The starting design is a 63-residue minibinder that lies against its target, a Knr4/Smi1-like domain-containing protein from Mycobacteriaceae, using its first helix, its first strand and the loop between them. All structures and binding effects described here are computed, and none has been measured.

The target sequence, which may be one domain of the protein: MDAVGSEAAARLAGLGTVAIGRGLTDDEFVRIEHEFGFEFADDHRAFLAAGLPVGGTWPNWRDDARRTLATRLRLPVDGILFAVEWRQFWHDAWGPRPARMKDALRSASYQLARVPQMVPVYSHHYLPAGRGACGHPVLSIYQADIEPAGADLLDYVDRQFAPGPTPRRSAAPTVEFWSDLSVPTGRPRA

The starting binder sequence: DDELLKAIKFLALFIEFADGKEYTVEIDDHTVHAWRDDDGNVHLEVRDDDGNIILKITIVKEQ

Computed backbone of the complex, before any changes:
Amino acid sequence: MDAVGSEAAARLAGLGTVAIGRGLTDDEFVRIEHEFGFEFADDHRAFLAAGLPVGGTWPNWRDDARRTLATRLRLPVDGILFAVEWRQFWHDAWGPRPARMKDALRSASYQLARVPQMVPVYSHHYLPAGRGACGHPVLSIYQADIEPAGADLLDYVDRQFAPGPTPRRSAAPTVEFWSDLSVPTGRPRA
Amino acid sequence: DDELLKAIKFLALFIEFADGKEYTVEIDDHTVHAWRDDDGNVHLEVRDDDGNIILKITIVKEQ
């Protein structure tokens, strides 16, 4: 059991402000991971095994419709594609932007098929998928507006849900592609 | 108009899952302002070049 995930779950429960159901069982994890084609990071899995937060914009991995969960899993990529179409977004690593919008969207879609799967924690805040992964930052992903929401899952729970100021944490490991798009608070408007 | 409506539908979907977010984007010389209220309903207002609201949409969240 991952200590970061377990501590984050205990911290959230101790605040008493979020409705928390029984944690996901091993069989439920197998079903979810098979159905959606990803594996939870170890800390995220431990968090959900300790208790399942419900209500608001918490993903309900037990009771939400398959279509709703699939939509949330696609939103990080679909948000980038929206930004390509409507916000003049183009990632420097993708080479020259094609002149025609159809070609730009097709090229961006090809590139985005290869990025790490981001898995919703709460709202528009995500952890990367991958068995064995632990300690990655929780990223706020809002179309192409990406920034750290917590240095790890425990820090995220404190920053997002606990009252009062949260001490700064050391830099966390990066997330391929997604962290490359992350900019400091107050980035210039485009 | 059909492209504007498609963009508005996607924006509404994205806002549905983003707690506390508010978004303003320009689409075809229109300004689209979208937000989610405390009840989970999504609101979109489309304004023309003069700032007049030409379309208001409210999507009621079913829970």
């Amino acid at each position: 059991m991952d200590a970061v995930g377990s501590e984050a779950a205990a911290r959230l429960a101790g605040l008493g402000t979020v409705a928390i159901g029984r944690g996901l069982t091993d069989d439920e994890f197998v079903r979810i991971e098979h159905e959606f084609g990803f594996e939870f990071a170890d800390d995220h899995r431990a968090f959900l095994a300790a208790g399942l937060p419900v209500g608001g914009t918490w993903p309900n991995w037990r009771d939400d419709a398959r279509r709703t969960l699939a939509t949330r899993l696609r939103l990080p990529v679909d948000g980038i594609l929206f930004a390509v179409e409507w916000r003049q977004f183009w990632h420097d690593a993708w080479g020259p932007r094609p002149a025609r919008m159809k070609d730009a969207l097709r090229s961006a879609s090809y590139q985005l098929a290869r990025v790490p799967q981001m898995v919703p924690v709460y709202s528009h805040h995500y952890l990367p998928a991958g068995r064995g992964a632990c300690g990655h930052p929780v990223l706020s992903i809002y179309q192409a507006d990406i920034e750290p929401a917590g240095a790890d899952l425990l820090d995220y729970v404190d920053r997002q849900f606990a009252p009062g100021p949260t001490p700064r944490r050391s830099a966390a490991p990066t997330v391929e592609f997604w962290s490359d798009l992350s900019v400091p608070t107050g980035r210039p408007r485009a | 108009d059909d492209e504007l409506l498609k963009a508005i539908k996607f924006l509404a979907l994205f806002i549905e899952f983003a707690d506390g977010k508010e978004y303003t984007v320009e689409i075809d010389d229109h300004t689209v302002h979208a937000w989610r209220d405390d009840d989970g309903n999504v609101h979109l207002e489309v304004r023309d070049d003069d700032g007049n609201i030409i379309l208001k949409i409210t999507i009621v969240k079913e829970q």

Along the binder's helix, Glu3 and Ala7 rest on target Trp86, while Phe10 and Leu11 meet target Phe82. Further on, binder Leu13, Phe14 and Phe17 cover a surface that includes target Thr71 and Leu75. In the binder's loop, Ala18 and Lys21 touch target His124, and Asp19 hydrogen-bonds to target Tyr122 and Ser123. From the strand, binder Tyr23 reaches target Arg87, Tyr142 and Gln143, and binder Ile27 leans on target Trp86.

Each round makes one mutation in the parent, meaning the best design so far, and is judged against it.

Round 1 makes F14Y, adding a hydroxyl to a ring on the binder's helix that sits against target Leu75, Tyr142 and Gln143. Does F14Y strengthen predicted binding?

Prediction: No, binding gets weaker. The variant cannot be placed on the target with confidence, so its contacts offer no explanation. One possibility is that the rigid ring has no room to grow at its tip. Phe14 stays.

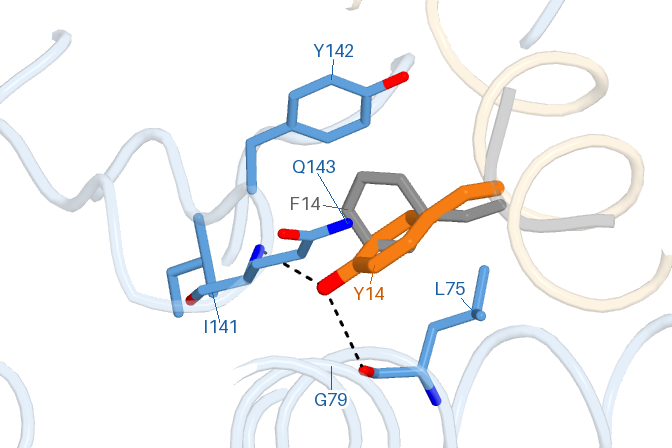
F14Y beside target Leu75, Tyr142 and Gln143, with the old side chain in gray, the new one in orange and target residues in blue. The close-ups each come from a single predicted structure, whose polar contacts are dashed; the text follows the consensus of the predictions, so the two can differ.

Round 2 makes E3Q, neutralizing binder Glu3, which rests on target Trp86 near the like charge of target Glu85. Is E3Q harmful or helpful?

Prediction: Neither, apparently. Gln3 still rests on Trp86, and the pairing of negative charges is gone. Any repulsion was probably mild, perhaps because water screens it. The parent is kept.

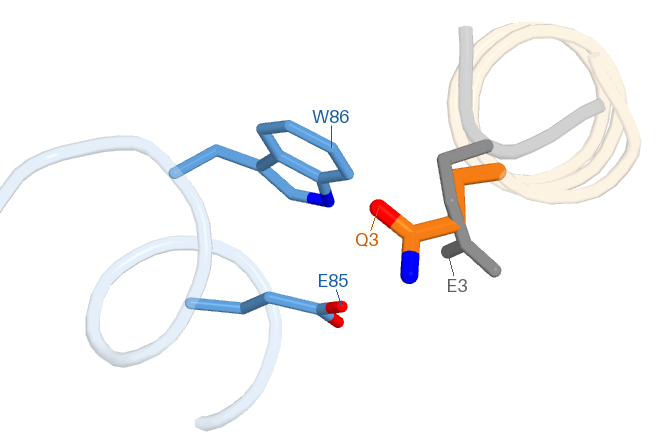
E3Q with target Glu85 and Trp86.

Round 3 makes V25L, enlarging a residue on the binder's strand that only grazes target Arg87. Is the V25L variant expected to be a stronger binder?

Prediction: No, it binds about as well. Leu25 settles against target Phe82 and Arg87, but added contact does not always bring a gain, and the mutation is dropped.

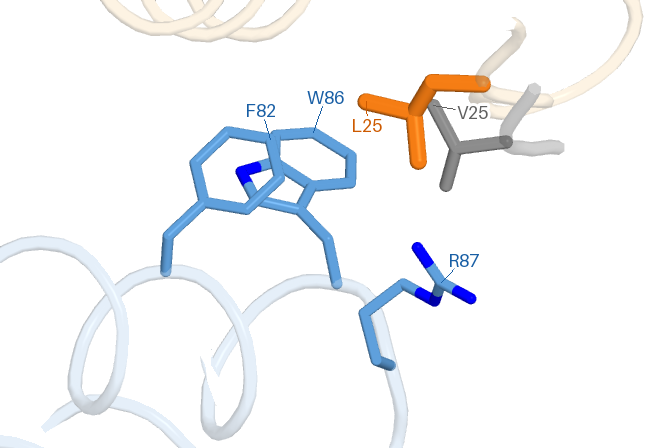
V25L with target Phe82, Trp86 and Arg87.

Round 4 makes K61F near the binder's C-terminus, where Lys61 has no lasting contact with the target. In terms of predicted binding, is this an improvement or a regression?

Prediction: Neither; it performs on par with the parent. Phe61 also fails to engage the target, which likely explains the result, although binder Val25 now meets target Phe82. Lys61 remains.

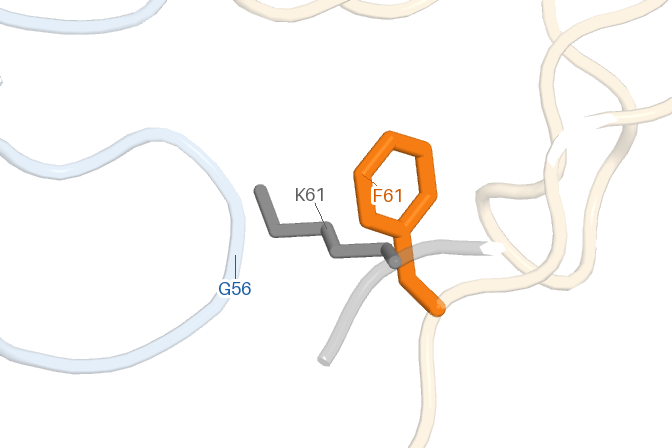
K61F with target Gly56.

Round 5 makes I15D, putting an acid in the binder's helix where Ile15 just brushes target Tyr142. Does I15D strengthen modelled binding?

Prediction: No, binding gets far weaker, and no reliable bound arrangement emerges. So slight a target contact hardly explains the loss. Ile15 may instead support the binder's own fold, which aspartate, charged and poorly suited to helices, could disturb. The mutation is discarded.

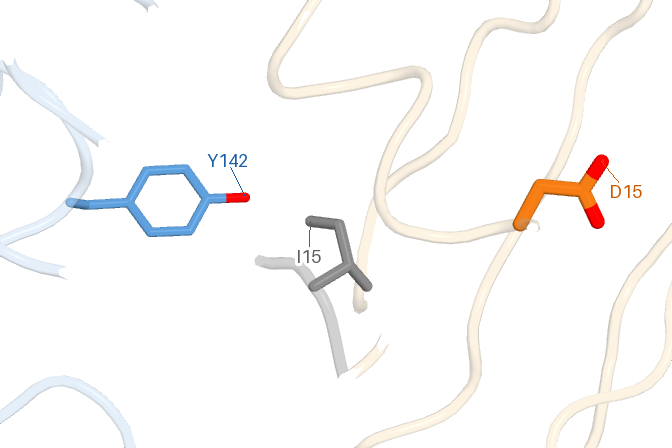
I15D laid onto the parent's pose, beside target Tyr142.

Round 6 makes F17Y at the end of the binder's helix, where Phe17 lies against target Thr68, Arg72 and Leu75. Is F17Y harmful or helpful?

Prediction: Harmful, apparently. The variant's position on the target is uncertain. A plausible reason is that the hydroxyl crowds the target helix or sheds water without finding a hydrogen-bond partner. Phe17 is retained.

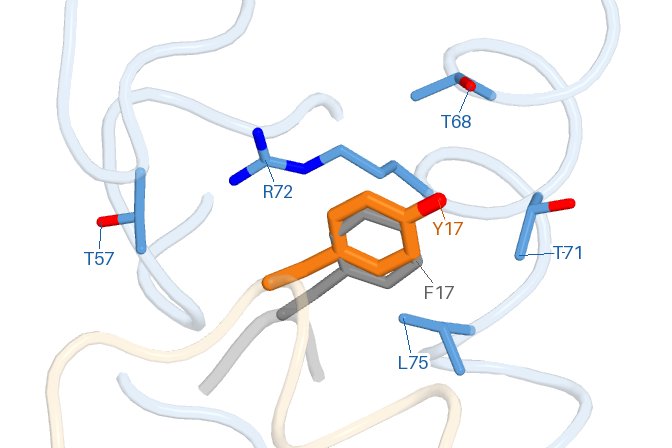
F17Y with target Thr68, Thr71, Arg72 and Leu75.

Round 7 makes L11Y, replacing a leucine on the binder's helix that touches target Phe82. Is the L11Y variant predicted to be a stronger binder?

Prediction: No, it binds about as well. Tyr11 keeps the Phe82 contact, reaches target Tyr142 and hydrogen-bonds to target Arg87 and Gln143. Binder Ala7 picks up target Phe82, and target Leu75 gains binder Phe10 but loses binder Phe17. The gains and the loss may offset each other. Leu11 stays.

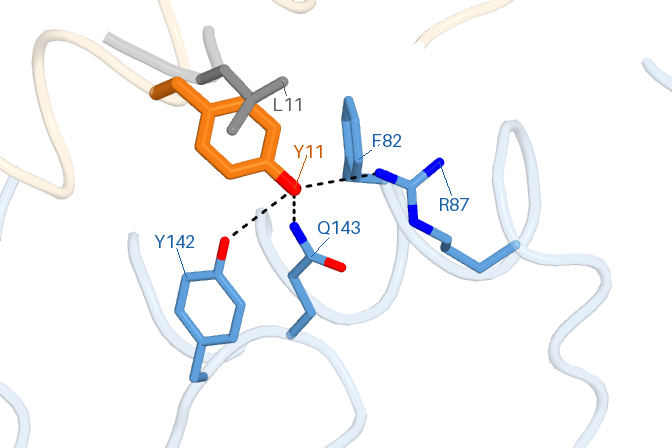
L11Y with target Phe82, Arg87, Tyr142 and Gln143.

Round 8 makes K21Y in the binder's loop, where Lys21 leans on target His124. Is the variant an improvement or a regression in computed binding?

Prediction: Neither; it is on par. Tyr21 trades His124 for target Tyr142, seemingly an even exchange. Binder Ala7 and Phe10 pick up target Phe82 and Leu75, respectively, without evident benefit. The parent is unchanged.

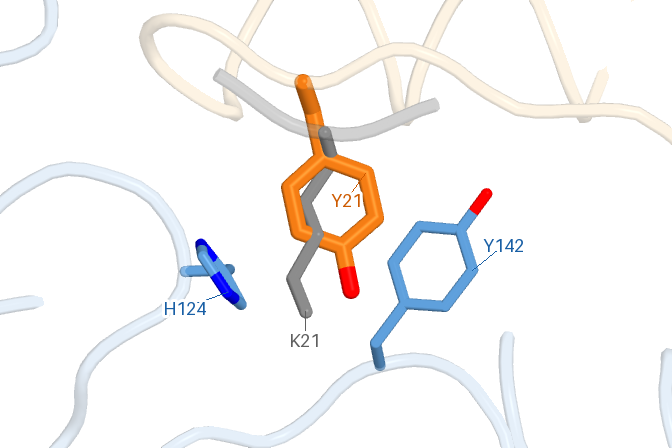
K21Y with target His124 and Tyr142.

Round 9 makes E3D, shortening the binder acid that sits on target Trp86 near target Glu85. Does E3D strengthen predicted binding?

Prediction: No, binding stays about the same. Asp3 keeps both the Trp86 contact and the nearby like charge, so little changes locally, though binder Val25 now touches target Phe82. Glu3 is kept.

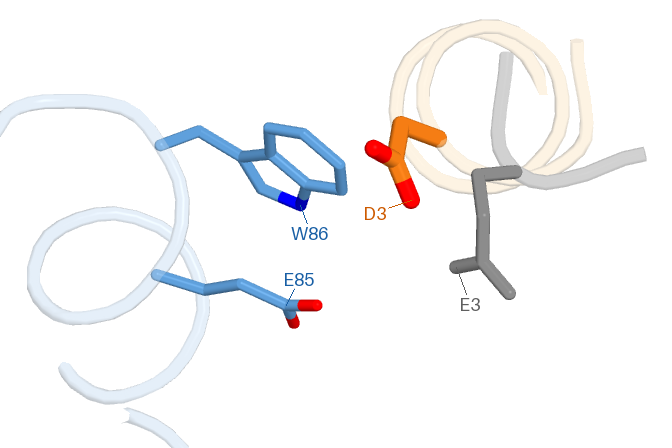
E3D with target Glu85 and Trp86.

Round 10 makes E3M, offering target Trp86 and Glu85 a nonpolar neighbor in place of binder Glu3. Is E3M harmful or helpful?

Prediction: Neither, apparently. Met3 lies on Trp86 with no charge to oppose Glu85. Since acid, amide and thioether all fare alike, this position seems indifferent to such chemistry. The parent stands.

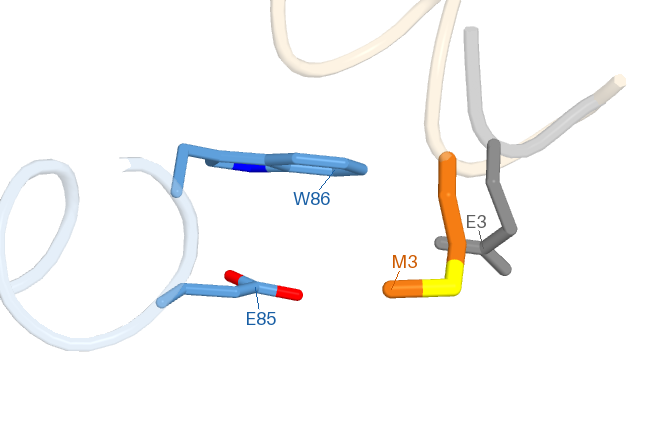
E3M with target Glu85 and Trp86.

Round 11 makes F14Q, exchanging the binder ring that meets target Leu75, Tyr142 and Gln143 for a flexible amide. Is the F14Q variant expected to be a stronger binder?

Prediction: Yes, stronger. Gln14 stays against Tyr142 and hydrogen-bonds to Gln143. It gives up Leu75, but binder Phe10 and Leu13 now cover that residue, and binder Ala7 meets target Phe82. Tyrosine also brings a polar group here yet fares worse, so the likely advantage is a slimmer side chain that can aim its polar end while the helix settles around it. F14Q becomes the parent.

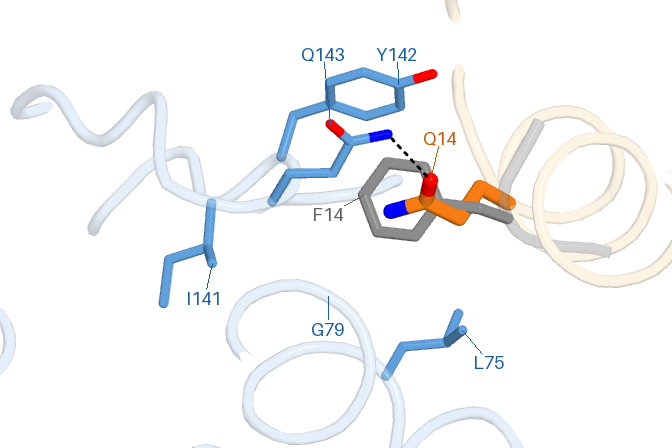
F14Q with target Leu75, Tyr142 and Gln143.

Round 12 makes Y23E on the binder's strand. In the new parent, Tyr23 rests on target Tyr142 but lacks its original hydrogen bonds to target Arg87 and Gln143. In terms of predicted binding, is Y23E an improvement or a regression?

Prediction: An improvement, and a large one. Glu23 forms a salt bridge with Arg87 and hydrogen-bonds to Tyr142 and Gln143, while still lying against Tyr142. A carboxylate probably suits this spot because a positive charge and hydrogen-bond donors are gathered there.

Elsewhere, binder Phe17 gains a backbone-to-backbone hydrogen bond with target His124, binder Ala18 touches target Tyr142, and binder Asp19 hydrogen-bonds to target Thr57. Binder Ala7 leaves target Phe82 and Trp86, and binder Ile27 also loses contact with Phe82. The parent now carries F14Q and Y23E.

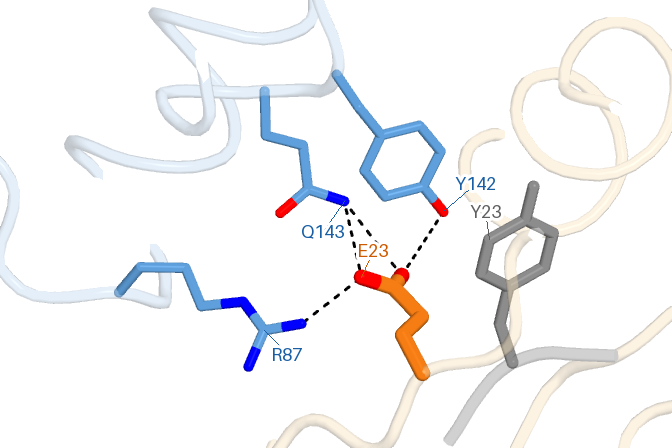
Y23E with target Arg87, Tyr142 and Gln143.

Round 13 makes K6R on the binder's helix, where Lys6 has no persistent partner on the target. Does K6R strengthen modelled binding?

Prediction: No, binding stays about the same. Arg6 only skims target Glu85, and the opposite charges form no salt bridge, which may be why nothing is gained. Lys6 stays.

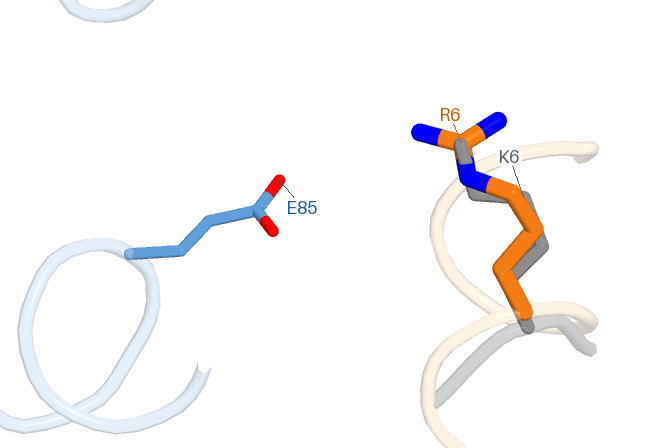
K6R with target Glu85.

Round 14 makes T24S, trimming a methyl group from a binder strand residue whose backbone hydrogen-bonds to target Arg87. Is T24S harmful or helpful?

Prediction: Neither, apparently. Ser24 keeps the backbone bond. Binder Gln14 loses its hydrogen bond to target Gln143, which suggests that this bond is dispensable in the present parent. Thr24 is retained.

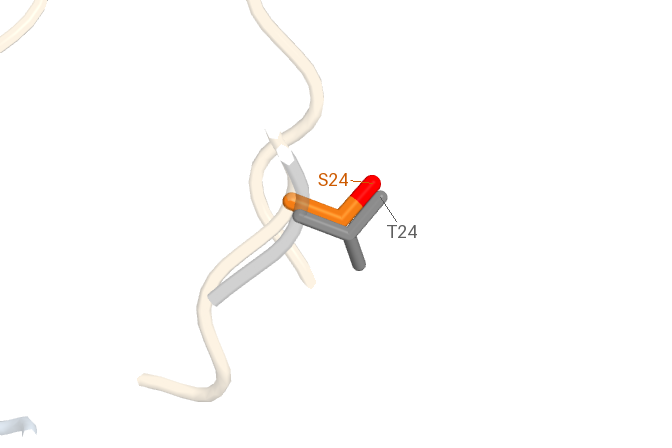
T24S, with no target residue near enough to be drawn.

Round 15 makes E16N, removing a charge from the binder's helix where Glu16 grazes target Thr57. Is the E16N variant predicted to be a stronger binder?

Prediction: No, it binds about as well. Asn16 touches Thr57 just as lightly, so neither side chain seems to contribute much. The mutation is set aside.

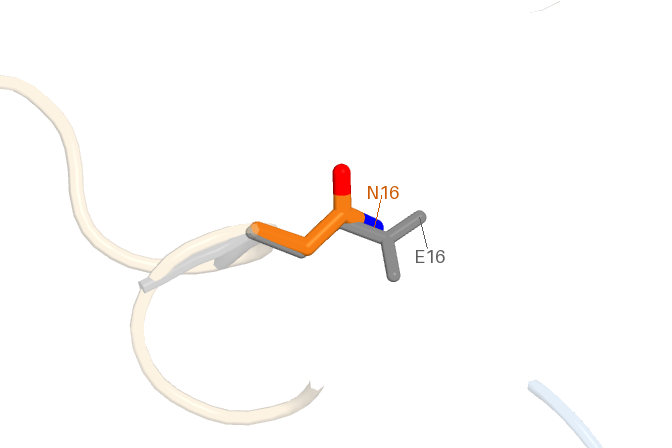
E16N, with no target residue close enough to appear.

Round 16 makes E26V on the binder's strand, where Glu26 has only glancing contact with target Trp86. Is the variant an improvement or a regression in computed binding?

Prediction: Neither; it performs on par. Valine generally suits strands, but Val26 remains at the fringe of Trp86, presumably too far away for its nonpolar surface to matter. Glu26 stays.

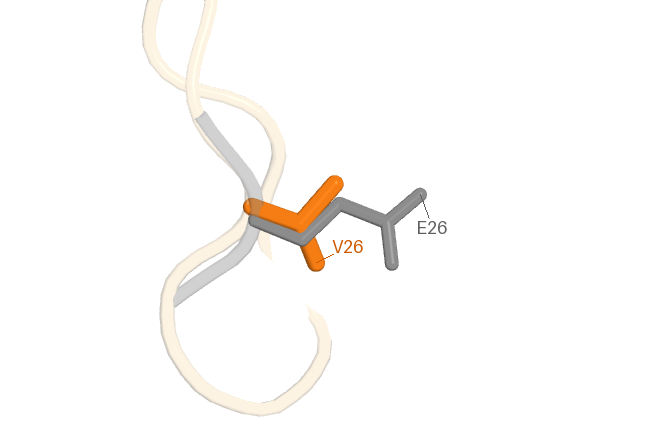
E26V, with no target residue within drawing range.

Round 17 makes T24W, placing a bulky ring where binder Thr24 bonds through its backbone to target Arg87. Does T24W strengthen predicted binding?

Prediction: No, binding stays about the same. Trp24 preserves the backbone bond and adds no contact. Serine, threonine and tryptophan behave alike, probably because this side chain points away from the target. The parent is kept.

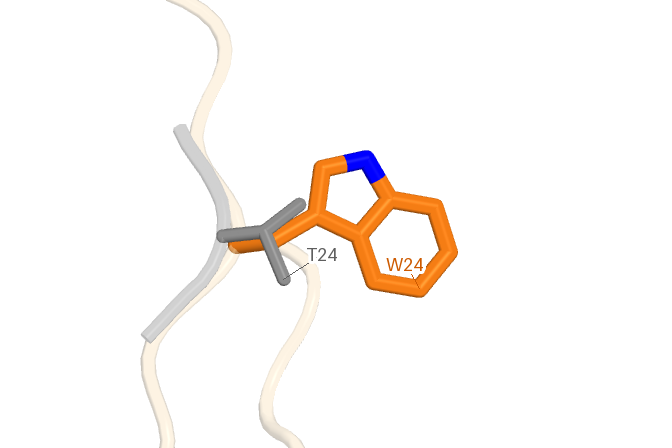
T24W, with no target residue near enough to be shown.

The best design overall carries F14Q and Y23E. It is predicted to bind far better than the starting design, and its interface is modelled with confidence.

Its sequence: DDELLKAIKFLALQIEFADGKEETVEIDDHTVHAWRDDDGNVHLEVRDDDGNIILKITIVKEQ

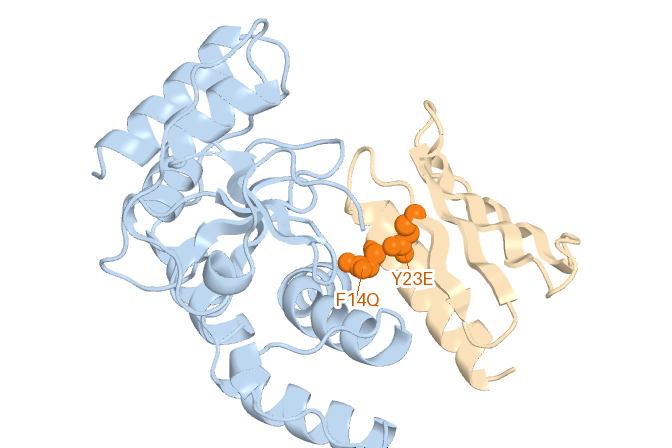
The whole final complex, with the target in pale blue, the binder in pale orange and the side chains introduced by F14Q and Y23E as orange spheres.

The predictions favor a binder that meets target Arg87, Tyr142 and Gln143 with flexible polar side chains: above all a glutamate at position 23, tested here alongside a glutamine at 14. Around these, the favored design keeps nonpolar side chains on the target's helical surface. Binder Phe10, Leu11 and Val25 cover target Phe82, binder Leu13 and Phe17 lie along the stretch from target Thr68 to Leu75, and binder Ile27 rests on target Trp86. Binder Asp19, never varied, hydrogen-bonds to target Thr57, Tyr122 and Ser123, while position 24 appears to need only its backbone.

The predictions argue against tyrosine at binder position 14 or 17, and strongly against aspartate in place of Ile15. They show little response to the mutations tried at 3, 6, 16, 24, 26 and 61, or to the new contacts made from 11, 21 and 25. What they reward is matching the charge and hydrogen-bonding groups of the target's polar patch while keeping the nonpolar surface beside it covered.